# Minibinder variants against a bacterial phosphoesterase

Target, a bacterial phosphoesterase (possibly a single domain of it): MKEHIIGVISDTHGLLRVEAIEALKGCELIIHSGDIGDLNVLKKLREIAPVVAVRGNCDKGTWSDELKESEVVEVGDVTIYIIHNIDDLSLDPVATGLRVVISGHSHKPHNYTRDQVLYLNPGSAGPRRFKLPVSAAVLKISSNSMAAELIHLSDDYPFK

Starting binder: PTPEERAILRAFVARPGRYLDRLVVRQGRRYGNPSAAERMLRELERIQRTTPDARRQPLLMLQAVAGFIDEMRAKGR

The predicted pose of the binder on its target:
Amino acid sequence: MKEHIIGVISDTHGLLRVEAIEALKGCELIIHSGDIGDLNVLKKLREIAPVVAVRGNCDKGTWSDELKESEVVEVGDVTIYIIHNIDDLSLDPVATGLRVVISGHSHKPHNYTRDQVLYLNPGSAGPRRFKLPVSAAVLKISSNSMAAELIHLSDDYPFK
Amino acid sequence: PTPEERAILRAFVARPGRYLDRLVVRQGRRYGNPSAAERMLRELERIQRTTPDARRQPLLMLQAVAGFIDEMRAKGR
């Protein structure tokens, strides 16, 4: 059975780090869950793989006019819902058969399962905000498994 | 809402067992647009009737409803 490898990135705010590009290599699809910041980020991500992106609250300007607030995609037999701010989720994922909900906005990475639905926030891959991590994620889907891995991208300040 | 709007919503809510139908009605009511909800329900019925690959029907219906919700939210701003 084929394993699908999906890159997941969010809250780049105009910065696409080299570490993010390296973490996303080999993915067949990249999902950007909003606050992209700059069309150039999308252009660079498209050099790696096809990109599905949603509008974040900071995405303004004519380059972003075509972005939807949410997207529904299917990978293998798995239906994925993407929305920047999970507080705007109006669908019940269990009732609709969604298996994955991908969000951003908070810059706080998380990866948890509730009622057989995977909730994934890859964190922010953009400029570091205060004490929040800089991260992205990889989502792997096969016929009988589905898992996400958070990937730490950069630590500009080495530990002692 | 008008008595006619209530009757329309009541007929849509009476559809057995379909979460997406109920969600569409709820969103139309939330944003004061029962006519848009009625049109979306007819579109969902059309997708079910006309989509040759039954495996694609749930995806197409969910994509349509997600777009409807986005449109309702944008107009409510």
């Amino acid at each position: 059975m084929k394993e699908h490898i999906i890159g997941v990135i969010s809250d780049t705010h105009g910065l696409l780090r080299v570490e993010a590009i390296e973490a996303l290599k080999g993915c067949e699809l990249i999902i950007h869950s909003g606050d992209i910041g700059d069309l150039n980020v999308l252009k660079k991500l498209r050099e790696i793989a096809p990109v599905v992106a949603v509008r974040g609250n900071c995405d303004k300007g004519t380059w972003s006019d075509e972005l939807k607030e949410s997207e529904v995609v299917e990978v293998g037999d798995v239906t994925i819902y993407i929305i920047h701010n999970i507080d705007d989720l109006s669908l019940d994922p269990v009732a609709t058969g969604l298996r994955v909900v991908i969000s951003g906005h908070s810059h706080k990475p998380h990866n948890y399962t509730r009622d057989q639905v995977l909730y994934l926030n890859p964190g922010s891959a953009g400029p570091r905000r205060f004490k929040l991590p800089v991260s992205a994620a990889v989502l792997k889907i096969s016929s009988n498994s589905m898992a996400a891995e958070l990937i730490h991208l950069s630590d500009d300040y080495p530990f002692k | 809402p008008t008595p006619e709007e209530r009757a329309i919503l009541r007929a849509f809510v009476a559809r057995p067992g379909r979460y997406l139908d109920r969600l569409v009605v709820r969103q139309g009511r939330r944003y004061g647009n029962p006519s848009a909800a009625e049109r979306m329900l007819r579109e969902l019925e059309r997708i079910q009737r006309t989509t040759p690959d039954a495996r694609r029907q749930p995806l197409l219906m969910l994509q349509a409803v997600a777009g409807f919700i986005d449109e309702m939210r944008a107009k409510g701003r």

Every structure below, and every gain, loss or tie, was computed rather than measured.

## The binder's C-terminal end

Trial 1 made the swap R77->S at the binder's tail, where the arginine only grazed target E69. Introducing it lowered the predicted affinity, so the starting sequence remained the working design. The variant had no reliable bound structure. A positive charge near acidic E69 may have helped even without close contact.

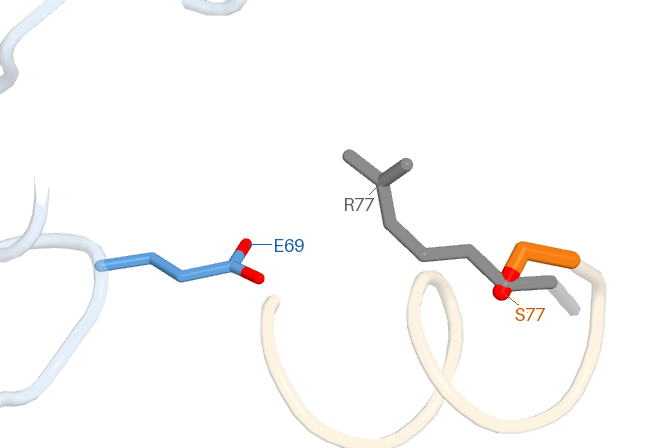
Binder swap R77->S beside target E69, with the old side chain in gray, the new one in orange and target residues in blue. Throughout, dashed lines are the polar contacts of just the one model drawn; the text goes by what most predictions agree on, which may be fewer bonds.

Trial 2 tested R73->N in binder helix 3. The arginine formed a salt bridge with target E69, rested against D88, and hydrogen-bonded to the D88 backbone and to S90. The computed call was worse binding, and the swap was dropped. No dependable complex emerged. Asparagine, short and neutral, probably could neither reach this acidic patch nor complement its charge.

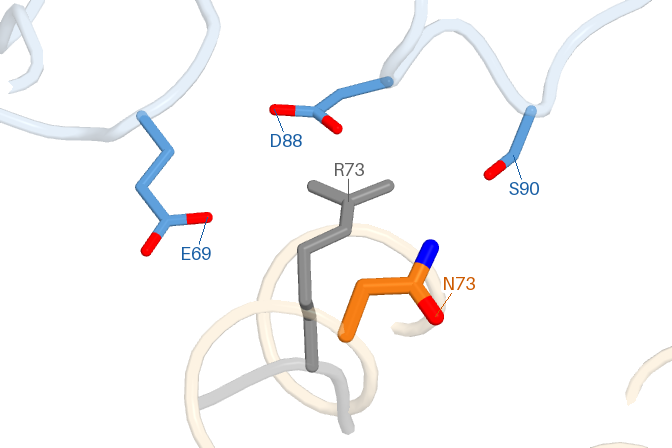
Binder swap R73->N, laid onto the earlier design's pose, with target E69, D88 and S90.

## Helices 1 and 3 along the target's S90 to L98 stretch

Trial 3 tested P16->A in binder helix 1, where the proline had no lasting contact with the target. As I read the prediction, this was a large gain for binding, and A16 entered the working design. The alanine only brushed target A95, but binder F12 now lay against target T96 and G97, and binder L20 against T96. Proline lacks the backbone NH that helical hydrogen bonds need, so removing it plausibly let helix 1 settle against the target.

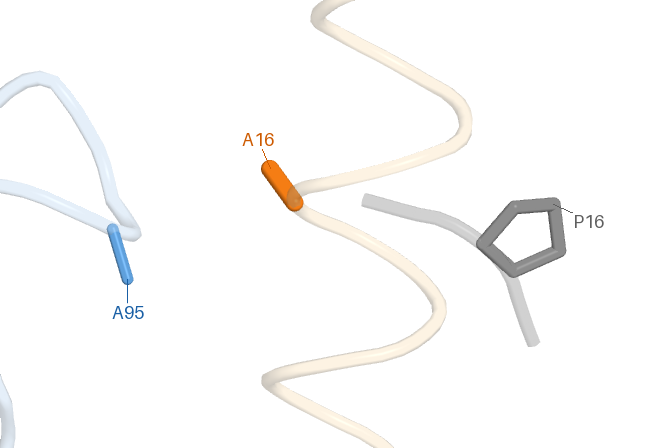
Binder swap P16->A near target A95, with the old binder laid onto the new pose.

Trial 4 made I69->L in binder helix 3, where the isoleucine leaned on target S90. Predicted binding went up, and L69 was carried forward. The leucine made only light contact with target S90 and L91, while binder D70 gained a hydrogen bond to the backbone of target E69. Leucine suits a helix better than β-branched isoleucine does, which may have helped position its neighbor.

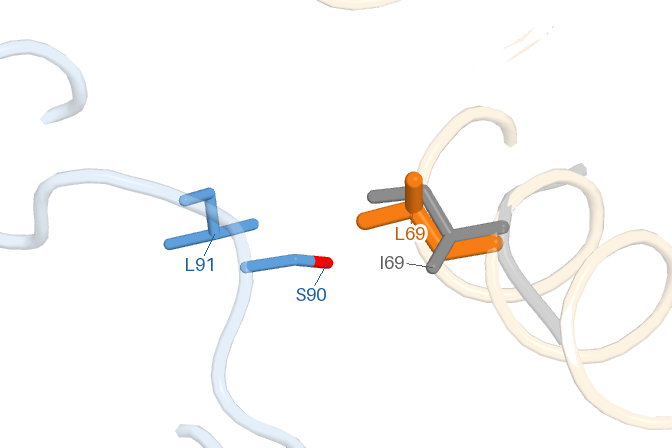
Binder swap I69->L with target S90 and L91.

Trial 5 combined L23->F, L62->F and A66->Q. Binder L23 sat against target L91, binder L62 nestled among target V72, T96 and L98, and binder A66 skimmed target S70, V72 and Y81. The variant was predicted to associate far less readily than the working design and was set aside. It could not be placed reliably on the target. Larger side chains may have overfilled this mostly nonpolar area, though no single swap could be blamed.

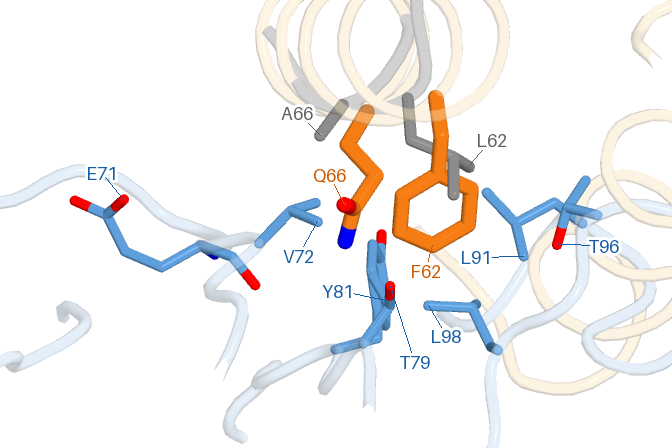
Binder swaps L62->F and A66->Q, laid onto the earlier design's pose, with target V72, Y81, L91, T96 and L98 among the residues drawn.

## The target's E69 to D77 stretch

Trial 6 combined L23->Y, Q63->Y and D70->M. Binder L23 touched target L91, and binder Q63 lay against target V72 and hydrogen-bonded to its backbone. Binder D70 hydrogen-bonded to the backbones of target E69 and S70 and to the S70 side chain. In the model, the variant seemed to bind far less strongly than the working design, and it was discarded. No trustworthy complex was obtained. Methionine cannot reproduce the aspartate's hydrogen bonds, but either bulky tyrosine could also have contributed.

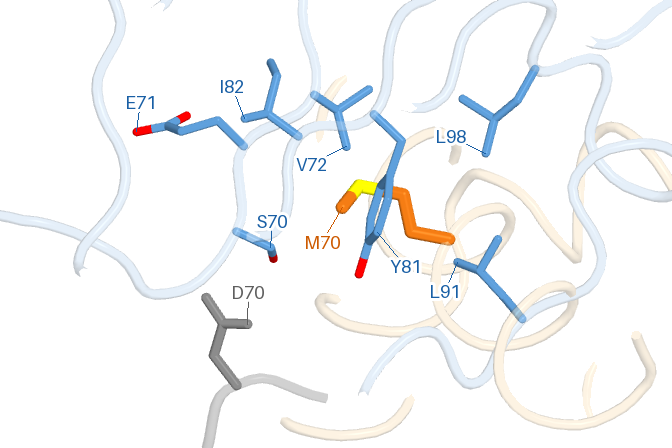
Binder swap D70->M, laid onto the earlier design's pose, with target residues including S70, V72, Y81 and L91.

Trial 7 tested R55->N in binder helix 3, where the arginine formed a salt bridge with target D77. Introducing asparagine sharply lowered the predicted affinity, so R55 stayed. The bound arrangement became uncertain, leaving no contacts to establish a cause. Beyond removing a charge, the swap brought in a poor helix former, which may have unsettled this part of helix 3.

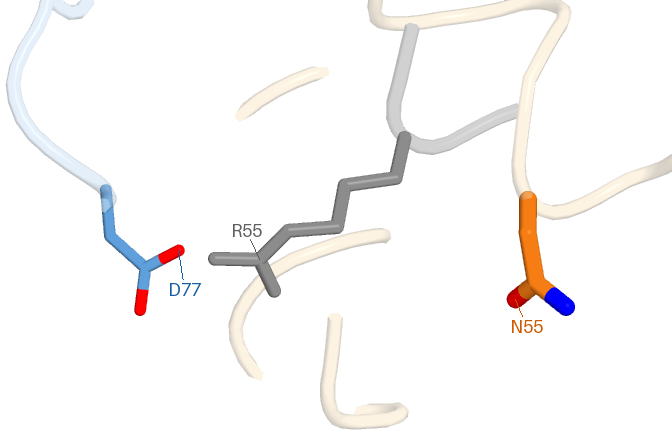
Binder swap R55->N, laid onto the earlier design's pose, with target D77.

Trial 8 made D70->A alone. The binder's aspartate hydrogen-bonded to target S70 and the E69 and S70 backbones, while sitting near the like charge of E69. The computed call was much worse binding, and D70 was retained. Alanine still touched target E69, and binder L59, A66 and L69 gained contacts with target V72, Y81 and L91, respectively. The lost hydrogen bonds apparently mattered more than the added packing or any relief from charge repulsion.

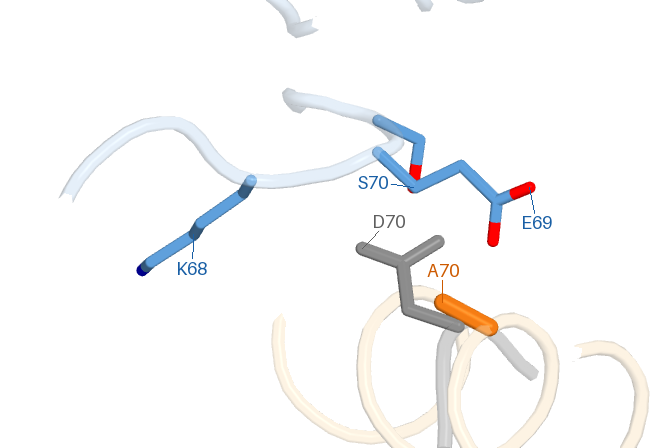
Binder swap D70->A with target K68, E69 and S70.

Trial 9 combined A16->L, R73->K and A74->Y. Binder A16 grazed target A95, and binder A74 had no regular partner. Binder R73 paired with the charge of target E69 and lay against D88, hydrogen-bonding to its backbone. I read the prediction as a large loss for binding, and none of the swaps was kept. The variant found no convincing placement. Lysine may have failed to mimic arginine's hydrogen bonding, but that could not be separated from the added bulk elsewhere.

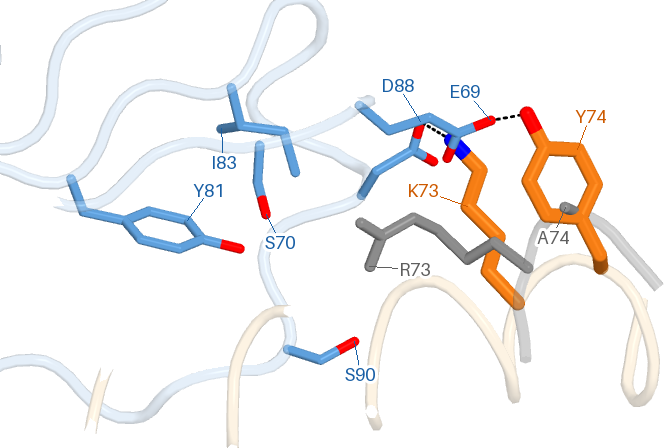
Binder swaps R73->K and A74->Y with target E69, S70, Y81, I83, D88 and S90.

Trial 10 combined L20->A, L59->F and D70->N. Binder L20 touched target T96, binder L59 touched target E74, and binder D70 hydrogen-bonded at target E69 and S70. Predicted binding went down steeply, leaving the working design unchanged.

Binder F59 spread across target V72, V73, E74 and T79, and binder N70 kept the bonds to target S70 but not to the E69 backbone. Binder L69 and R73 also gained packing. In helix 1, however, A20 made no lasting contact, F12 lost target G97, and Y19 lost its hold on target D92. A loosened helix 1 may have outweighed the extra contacts along helix 3, although the swap responsible was not isolated.

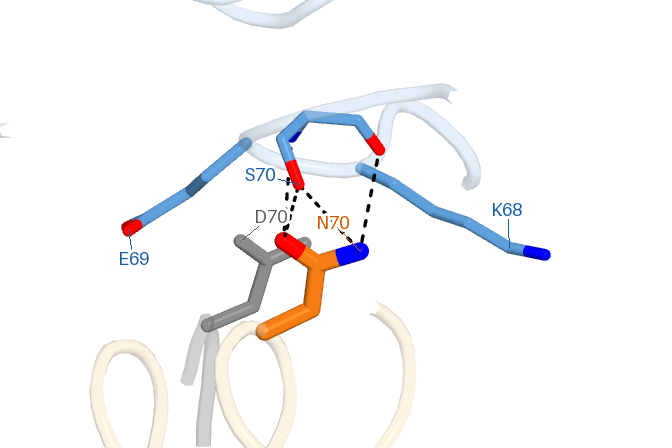
Binder swap D70->N with target K68, E69 and S70.

Trial 11 made R55->L, again replacing the binder arginine that paired with target D77. The variant was predicted to associate about as readily as the working design, which kept R55. Leucine had no persistent target contact, so the salt bridge looked dispensable. Since leucine favors helices and asparagine does not, helix stability was a likelier explanation for trial 7 than the lost charge.

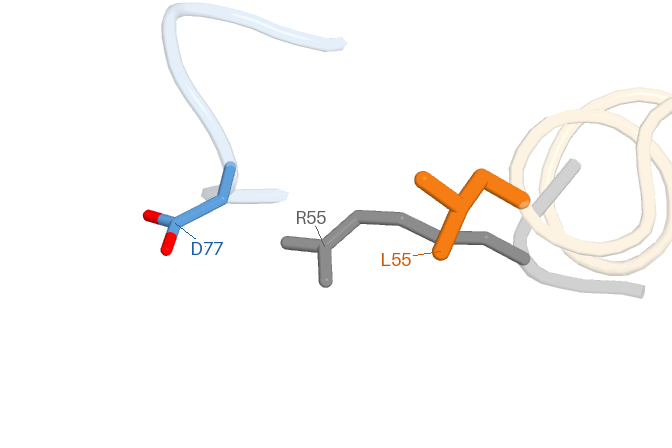
Binder swap R55->L with target D77.

## Around target D92, A95 and T96

Trial 12 combined Y19->V, Q63->E and A74->K. Binder Y19 covered target D92, A95 and T96 and hydrogen-bonded to the D92 backbone. Binder Q63 bonded to the backbone of target V72, while binder A74 had no stable contact. The modelled variant seemed to bind far less strongly than the working design and was dropped. Its position on the target was unresolved. Valine lacks tyrosine's reach and hydroxyl, and glutamate added negative charge near an acidic surface, so either could have contributed, as could the lysine.

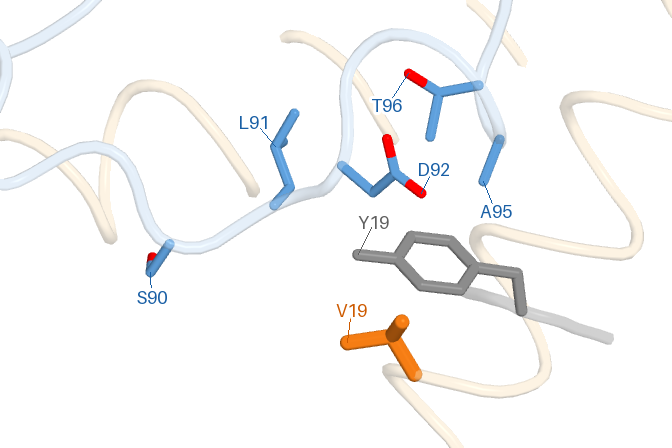
Binder swap Y19->V, laid onto the earlier design's pose, with target S90, L91, D92, A95 and T96.

Trial 13 combined I8->A, S35->A and P58->N, in binder helices 1, 2 and 3, respectively. None of the old residues touched the target consistently. Introducing the swaps raised the predicted affinity, and all three joined the working design. Binder N58 formed a hydrogen bond to the backbone of target T96, while both alanines stayed out of steady contact. The new bond, the removal of a proline and alanine's preference for helices were all plausible contributors that this trial could not separate.

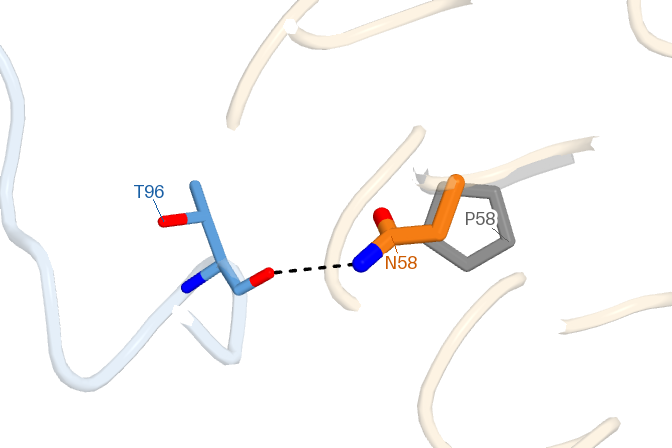
Binder swap P58->N with target T96.

Trial 14 combined F12->D, A16->K and Q63->W. Binder F12 rested on target T96 and G97, binder A16 brushed target A95 and T96, and binder Q63 touched target V72 and bonded to its backbone. The computed call was worse binding, and the swaps were not kept. W63 preserved both kinds of contact with target V72, and K16 reached target T96. However, D12 had no lasting contact, binder L20 lost target T96, and binder L62 lost target L98. Thinner nonpolar coverage of this patch was a likely cause, without singling out one swap.

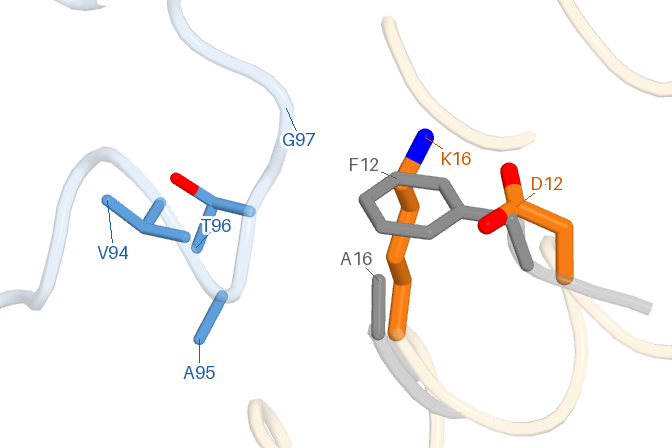
Binder swaps F12->D and A16->K with target V94, A95, T96 and G97.

## The middle of the interface and its edges

Trial 15 combined L62->A, A66->R and D70->Q along binder helix 3. L62 fitted among target V72, T96 and L98, A66 lightly met target S70, V72 and Y81, and D70 hydrogen-bonded to target S70. To my eye, the prediction was a heavy loss for binding, and the working design stood. No credible bound structure resulted. A cavity at position 62, crowding at 66 and altered hydrogen-bond geometry at 70 were each possible causes.

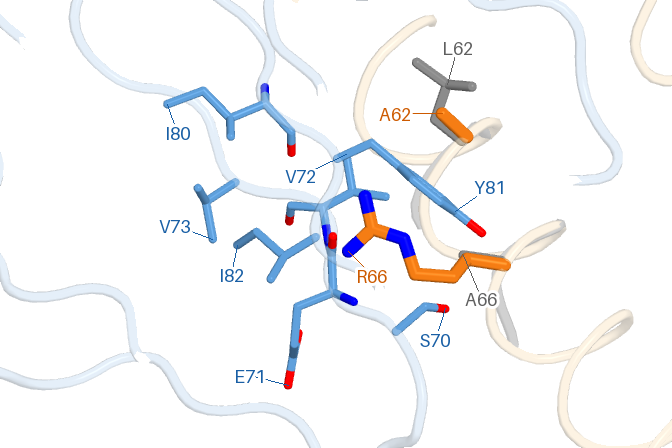
Binder swaps L62->A and A66->R, laid onto the earlier design's pose, with target residues including S70, V72 and Y81.

Trial 16 tested A16->R, where the binder's alanine just reached target A95 and T96. Predicted binding stayed roughly put, and A16 was retained. Arginine touched the same residues just as lightly. Binder L59 gained target V72 and V73, and binder L69 gained target S90, while binder L20 lost target T96. Position 16 apparently had room for a long side chain, suggesting that trial 3 owed more to removing proline than to alanine's small size.

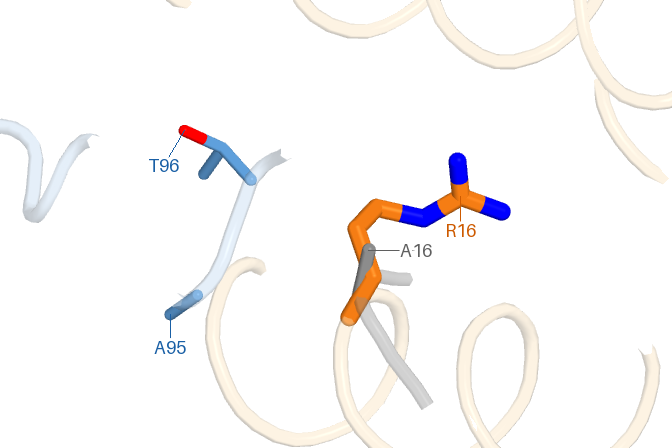
Binder swap A16->R with target A95 and T96.

Trial 17 made L20->F in binder helix 1, where the leucine lay against target T96. The variant was expected to associate about as readily as the working design, so L20 stayed. Phenylalanine met the same threonine and found no new partner. Either nonpolar side chain seemed sufficient to cover that spot.

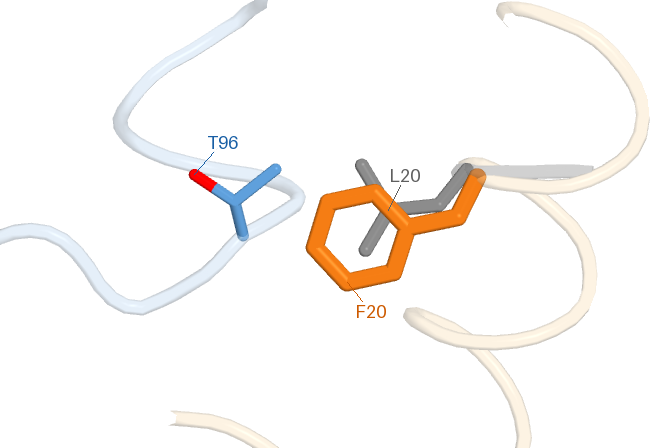
Binder swap L20->F with target T96.

Trial 18 tested R77->K at the binder's tail, where the arginine by then formed a salt bridge with target E69. In the prediction, the variant seemed to bind about as strongly as the working design, which kept R77. Lysine only grazed E69, and the salt bridge between binder R55 and target D77 also disappeared. Together with the serine of trial 1, this suggested that a positive charge at the tail mattered more than a particular ion pair.

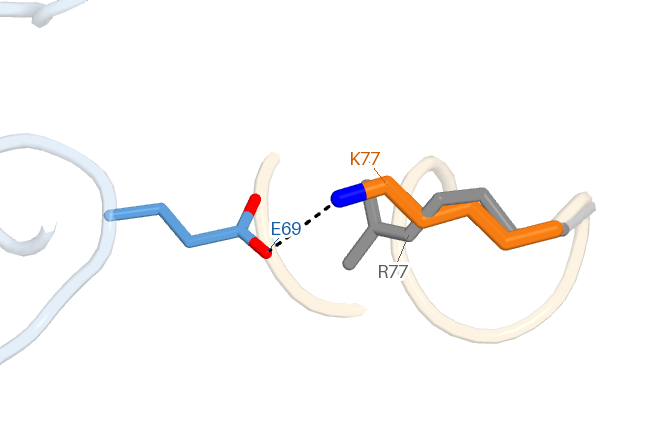
Binder swap R77->K with target E69.

## The whole interface

The best design overall was the one from trial 13, carrying I8->A, P16->A, S35->A, P58->N and I69->L. It was predicted to bind far better than the start, and its interface was modelled with confidence.

Final binder: PTPEERAALRAFVARAGRYLDRLVVRQGRRYGNPAAAERMLRELERIQRTTPDARRQNLLMLQAVAGFLDEMRAKGR

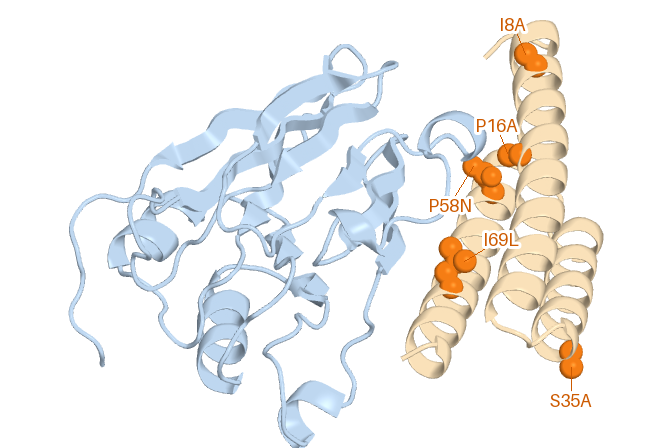
The whole final complex, with the target in pale blue, the binder in pale orange and side chains that differ from the start as orange spheres.

The predictions favored a binder that covered target V72, L91, T96 and L98 with nonpolar side chains. Binder F12, L20, L23, L62 and L69 did this, with leucine preferred to isoleucine at 69 and phenylalanine tolerated at 20. Around them, polar residues engaged the target's backbone: binder Y19 at target D92, N58 at T96, Q63 at V72, D70 at S70 and R73 at D88.

Single swaps supported a hydrogen-bonding aspartate at binder position 70 despite the nearby negative charge, an arginine at 73, and a positive residue at 77. Positions 16 and 55 seemed mainly to need helix-friendly side chains, with alanine or arginine accepted at 16 and arginine or leucine at 55.

The predictions disfavored proline at binder position 16, asparagine at 55 or 73, alanine at 70 and serine at 77. They also went against variants that stripped the aromatic ring from 12 or 19, or resized 23, 62 or 66, though that evidence came only from combined swaps.